Tuning a minibinder against the HTH domain of an anaerobic regulatory protein

The target is the Crp-type helix-turn-helix (HTH) domain of the anaerobic regulatory protein from Aggregatibacter actinomycetemcomitans.

Target sequence: MNAEERLAAFIYNLSQRYSARGFSAREFRLTMTRGDIGNYLGLTVETISRLLGRFQKLGVLSVQGKYITINNMA

Starting binder, 94 residues: PSIPELVRRLMVRLAENLRNAGFTLSDEDVRNIRDRTVAQAEKARAEQGPNVVSIVIAFGLMALTAQRIREQGKSEEDVNKVLDIIVDTYNQVV

Co-folded model of the target and the binder:
């Protein structure tokens, strides 16, 4: 899987796990640092930051501290 | 618009924007990326509700297009240009 697929699957699977526990699938806490995520996914921190930045520019994702919010389509 | 219609509009504009920047997708590539993105978004809507649809569409477009561009033998620098074009296209349409 390429870097885009790995990060997407990671965020999607995390969202599903929160939803399955009765928490919000939309707003969930990211407990891993970008370095930790990079080690887990085999991606550099630079790549993760660049991809997350692209999603924030799209308005589909917001990052505030350790929280990720998945935003609605406008 | 429905998920299939939105993704169709995105793919038409994306193919045009990529071509103008010197990148091509065959008609088969466009169809495959479109159909797989629609399937992914519909599954996500059914499983988690409508609030995740936009991010799943964006992920699908980026991941599937990057795969096809890499399969053409393009560099990671080229892939990064393509990803930026996808961002611009999404904001133009959505």
């Amino acid at each position: 899987m390429n870097a885009e697929e790995r990060l997407a699957a990671f965020i999607y699977n995390l969202s599903q796990r929160y939803s399955a526990r009765g928490f919000s699938a939309r707003e969930f806490r990211l407990t891993m640092t970008r370095g930790d995520i990079g080690n887990y996914l085999g991606l550099t921190v630079e790549t993760i930051s660049r991809l997350l930045g692209r999603f924030q520019k799209l308005g589909v994702l917001s990052v505030q501290g350790k929280y990720i919010t998945i935003n609605n389509m406008a | 618009p429905s998920i299939p219609e939105l993704v169709r509009r995105l793919m038409v504009r994306l193919a045009e924007n990529l071509r103008n920047a010197g990148f091509t997708l065959s008609d088969e590539d466009v169809r495959n990326i479109r159909d797989r993105t629609v399937a992914q978004a519909e599954k996500a809507r059914a499983e988690q509700g409508p609030n995740v649809v936009s991010i799943v569409i964006a992920f699908g477009l980026m991941a599937l297009t990057a795969q096809r561009i890499r399969e053409q033998g393009k560099s990671e620098e080229d892939v990064n240009k393509v990803l930026d074009i996808i961002v611009d296209t999404y904001n133009q349409v959505v």

The site is mostly helical. It combines the target's nonpolar A8, I11, F55, L58, V60, L61 and I70 with its polar Y12, S15 and Q16 and its charged E4 and R54. The binder meets it with helices 2, 3 and 4.

All structures and outcomes here are computed predictions, with no experiment behind them. Each trial makes one or more swaps in the current lead, the best binder so far. Residues belong to the binder unless marked as the target's.

1. F59 rests against target A8, I11 and F55, R70 forms a salt bridge with target E4, the N80 backbone hydrogen-bonds to target R54, and L83 touches target E4 and R54. After F59M, R70H, N80F and L83D, is predicted binding more or less avid? Result: Less avid, it seems. The variant has no reliable docked position. Losing the salt bridge and placing an acid near target E4 could both hurt, though neither is tested alone.

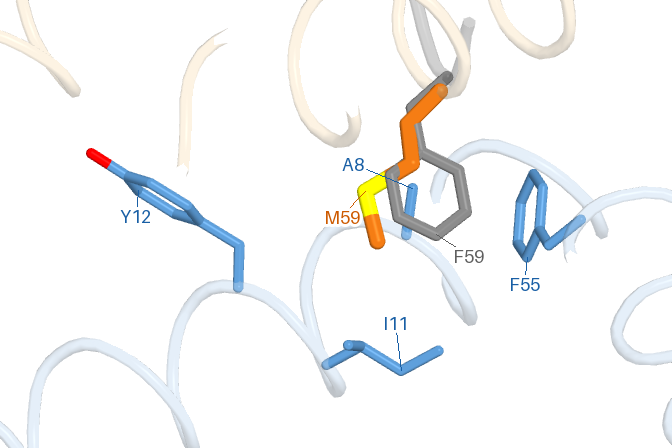
F59M beside target A8, I11, Y12 and F55, with the old side chain gray, the new one orange and target residues blue. The close-ups each come from a single predicted structure, whose polar contacts are dashed; the text counts only contacts that most of the models share.

2. Q48 hydrogen-bonds to target S15, I55 sits on target V60, L61 and I70, L83 meets target E4 and R54, and N91 grazes target K57 and L58. Do Q48Y, I55D, L83N and N91D enhance predicted binding? Result: No, they diminish it. The new contacts are uncertain, but putting aspartate's charge on a nonpolar patch is a plausible cost.

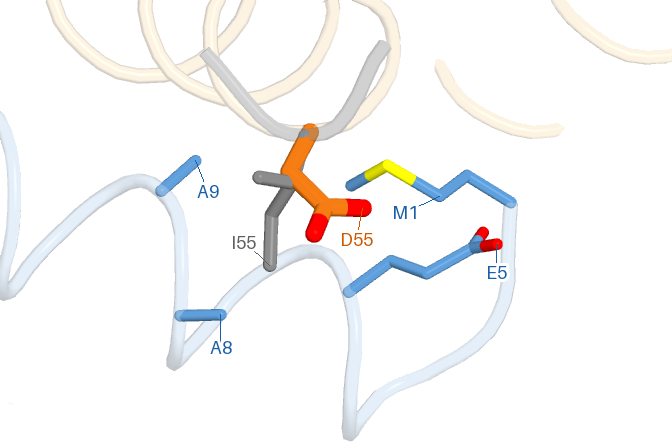
I55D with target M1, E5, A8 and A9, the earlier binder overlaid on the new pose.

3. I55 covers target V60, L61 and I70, while I57 has no consistent partner. A58 brushes target L58 and V60, and N91 brushes target K57 and L58. Does a variant with I55V, I57V, A58Q and N91Y outperform the current lead? Result: No, it is predicted to underperform. No dependable pose emerges. Valine may cover too little of the patch, or the larger glutamine and tyrosine may crowd it.

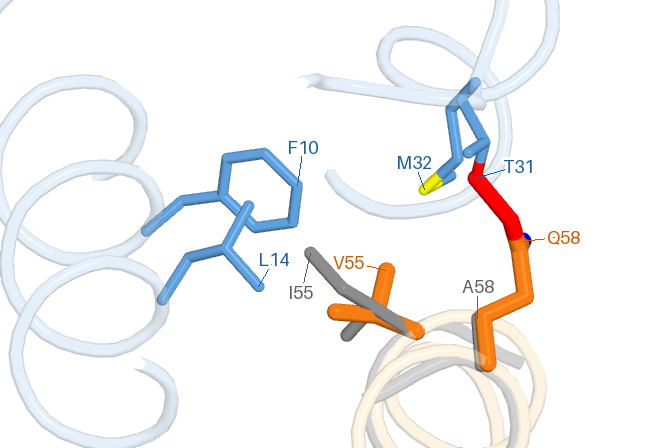
I55V and A58Q with target F10, L14, T31 and M32, the earlier binder overlaid on the new pose.

4. A44 touches target Y12, I55 lies on target V60, L61 and I70, L64 makes no steady contact, and Y90 leans on target L58 and V60. Would A44G, I55F, L64F and Y90W make a stronger or weaker binder? Result: Stronger, by prediction, and all four swaps enter the current lead. The binder's new F55 spans target A8, I11, F55, V60 and L61. W90 keeps tyrosine's packing and adds a hydrogen bond to the target's L58 backbone. G44 and F64 only skim target Y12 and E5, respectively. The rings at 55 and 90 look like the main contributors, although no swap is isolated.

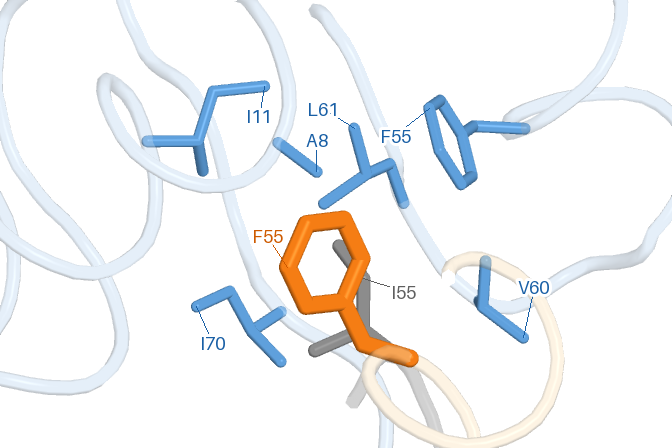
I55F among target A8, I11, F55, V60, L61 and I70.

5. G44 hardly reaches target Y12. After G44Y, is the binder expected to hold its target more or less avidly? Result: Less avidly, it seems. Y44 does pack against target Y12, but Q48 loses its hydrogen bonds to the target's S15 and Y12 backbone, along with its contact with target Q16. Gains elsewhere, including a different bond from Q48 to target Y12, apparently fail to compensate.

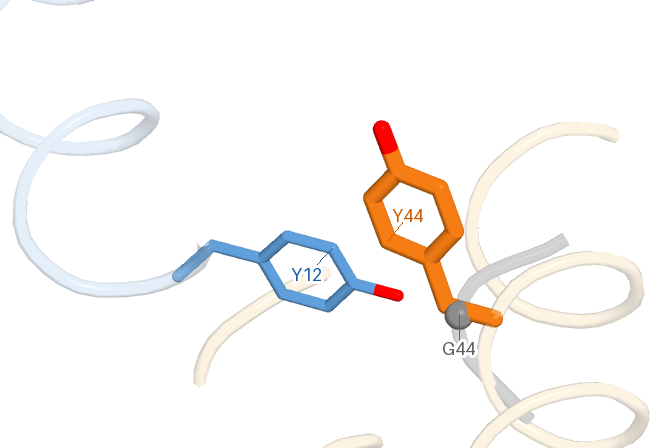
G44Y next to target Y12.

6. E47 hydrogen-bonds to target Y12, and Q48 to the target's S15 and Y12 backbone. F59 contacts target E5, A8 and F55, and L83 contacts target E4 and R54. Is modelled binding enhanced by E47I, Q48E, F59N and L83I? Result: No, it is greatly diminished. The binder cannot be placed with confidence. Disrupted hydrogen bonding may contribute, since isoleucine's side chain forms none and charged glutamate cannot donate one as glutamine does.

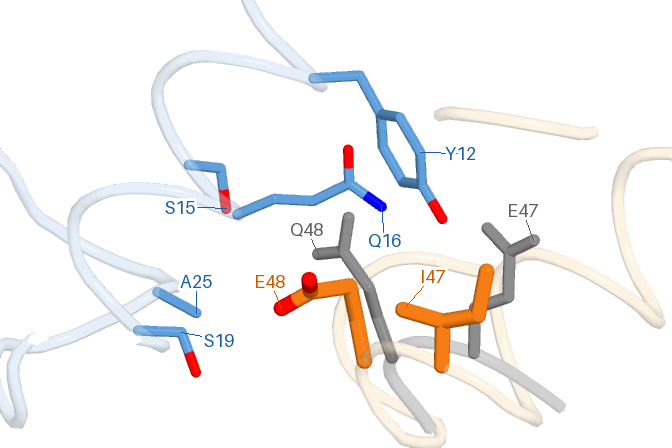
Q48E and E47I with target Y12, S15, Q16, S19 and A25.

7. D84 forms a salt bridge with target R54. Is it fair to say that D84Q outperforms the current lead? Result: No, its predicted binding falls far short. This swap alone leaves the docking uncertain. Glutamine is longer and uncharged, which suggests that the charge pair helps anchor helix 4.

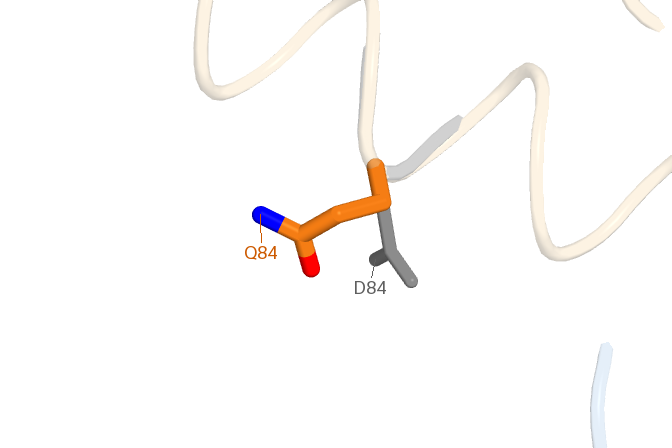
D84Q, with the earlier binder overlaid on the new pose.

8. Q48 bonds to target Y12 and S15, V52 touches target I70, S54 touches target M73, and W90 lies on target L58 and V60. With Q48F, V52L, S54L and W90L, would you expect a stronger or weaker binder? Result: Much weaker, as computed. There is no trustworthy pose to inspect, but the replacements at 48 and 90 cannot make the old side-chain hydrogen bonds, a likely cost.

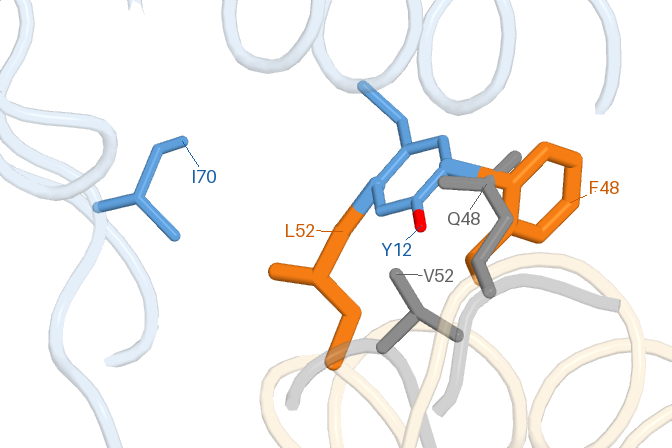
Q48F and V52L with target Y12 and I70, the earlier binder overlaid on the new pose.

9. N51 hydrogen-bonds to target N72, V52 meets target I70, R70 pairs with target E4, and V87 nestles among target R54, K57 and L58. After N51T, V52I, R70K and V87W, is binding more or less avid? Result: Far less avid, the prediction says. The new contacts are unresolved. Fitting tryptophan into a valine's space is one suspect among the four swaps.

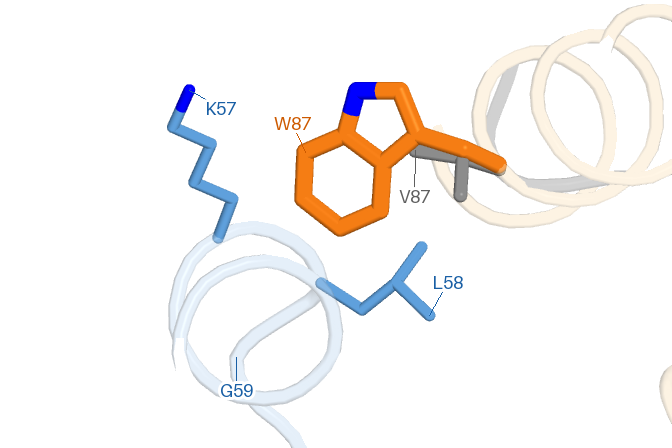
V87W with target K57, L58 and G59, the earlier binder overlaid on the new pose.

10. V52 rests on target I70. Does V52I alone enhance predicted binding? Result: Yes, slightly, and it joins the current lead. I52 keeps target I70 and also reaches target Y12, so its extra carbon probably fills a small gap. This points to the other swaps as the trouble in trial 9.

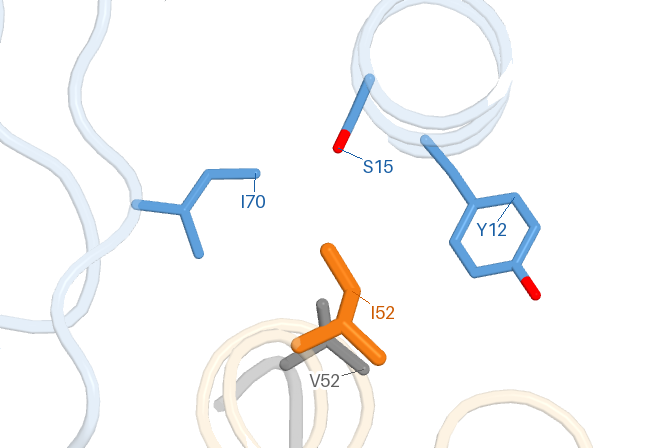
V52I with target Y12, S15 and I70.

11. M62 lies against target R54 and F55. Does M62L outperform the current lead? Result: No, computed binding is on par, and methionine stays. L62 retains only target F55, and N80 loses a hydrogen bond to target R54. New contacts elsewhere with target R26 and M73 may offset those losses.

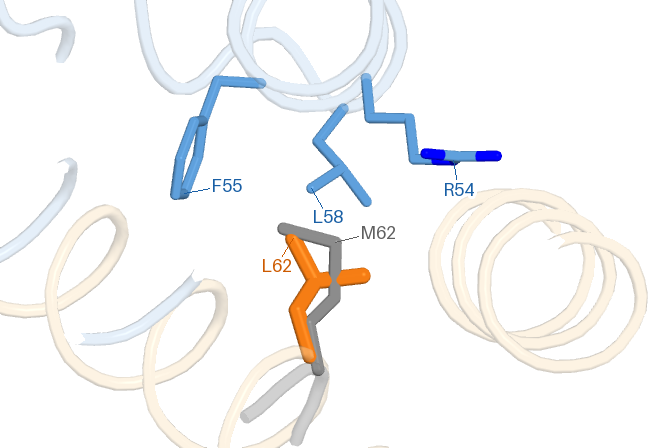
M62L with target R54, F55 and L58.

12. Q48 bonds to target Y12 and S15, and binder F55 covers target A8, I11, F55 and L61. A66 just reaches target E4, and N91 skims target K57 and L58. Would Q48F, F55L, A66T and N91Q give a stronger or weaker binder? Result: Much weaker, by prediction. No clear pose is found. Q48F also features in trial 8, which casts suspicion on it, though losing the ring at 55 could matter too.

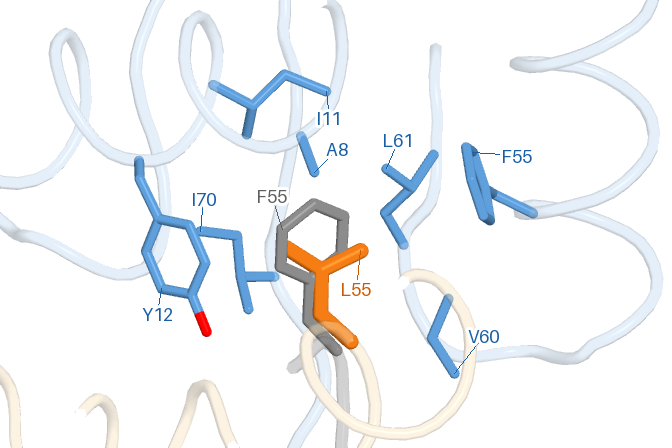
Binder swap F55L among target A8, I11, Y12, F55, V60, L61 and I70.

13. F59 presses on target E5, A8 and F55. After F59A, is modelled binding more or less avid? Result: Far more avid, it seems, and the swap is carried forward. A59 touches only target F55, while A58 loses its contact with that residue and N80 loses one hydrogen bond to target R54. The contacts do not explain the gain. Perhaps the bulky ring keeps helix 3 from seating comfortably. Methionine and asparagine, also smaller, appear here only alongside other swaps, so their own effects are unknown.

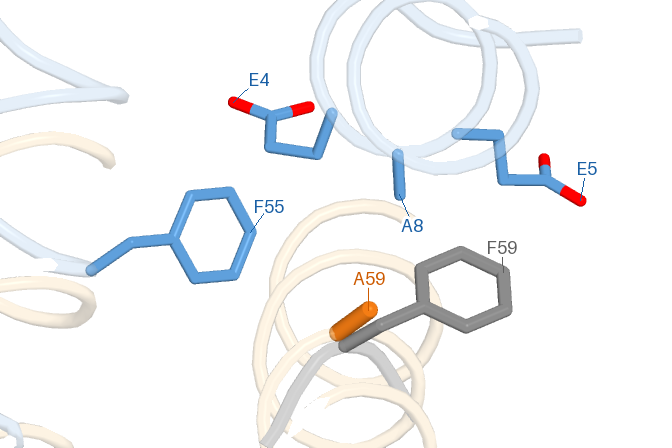
F59A with target E4, E5, A8 and F55.

14. N80 touches target R50 and bonds through its backbone to target R54. Is predicted binding enhanced by N80H? Result: No, it is essentially unaltered, so asparagine stays. H80 keeps both interactions, which probably depend little on which of these side chains is present.

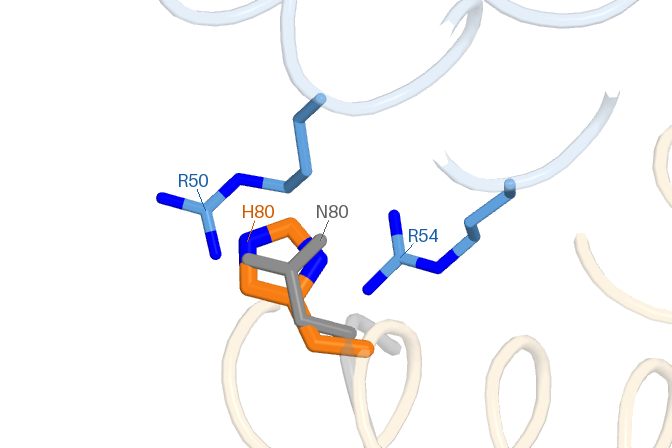
N80H with target R50 and R54.

The best design comes from trial 13 and carries A44G, V52I, I55F, F59A, L64F and Y90W. Its interface is confidently modelled, and its predicted binding is far better than the starting binder's.

Final sequence: PSIPELVRRLMVRLAENLRNAGFTLSDEDVRNIRDRTVAQAEKGRAEQGPNIVSFVIAAGLMAFTAQRIREQGKSEEDVNKVLDIIVDTWNQVV

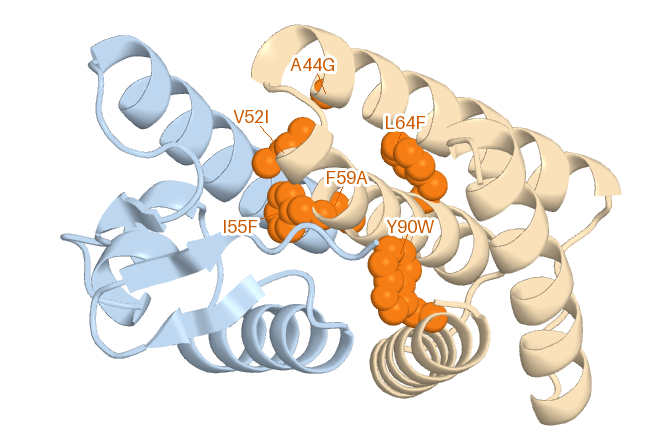
The final complex, with the target pale blue, the binder pale orange and side chains that differ from the start as orange spheres.

For this target, the predictions favor a nonpolar center with well-matched sizes: phenylalanine at binder position 55 across the hydrophobic patch, isoleucine at 52 against target Y12 and I70, and a small alanine at 59. Tryptophan at 90 suits target L58 and V60, though its benefit and that of the ring at 55 are seen only within a group of swaps. Position 62 accepts methionine or leucine, and 80 accepts asparagine or histidine.

Around that center, they favor specific polar partners. The clearest is D84 for target R54, with less direct support for Q48 at target Y12 and S15 and for R70 at target E4. They argue against glutamine in place of the acid at 84 and against bulky rings at 44 or 59. More tentatively, from combined swaps, they disfavor aromatics at 48 or 87 and acids at 55 or 83.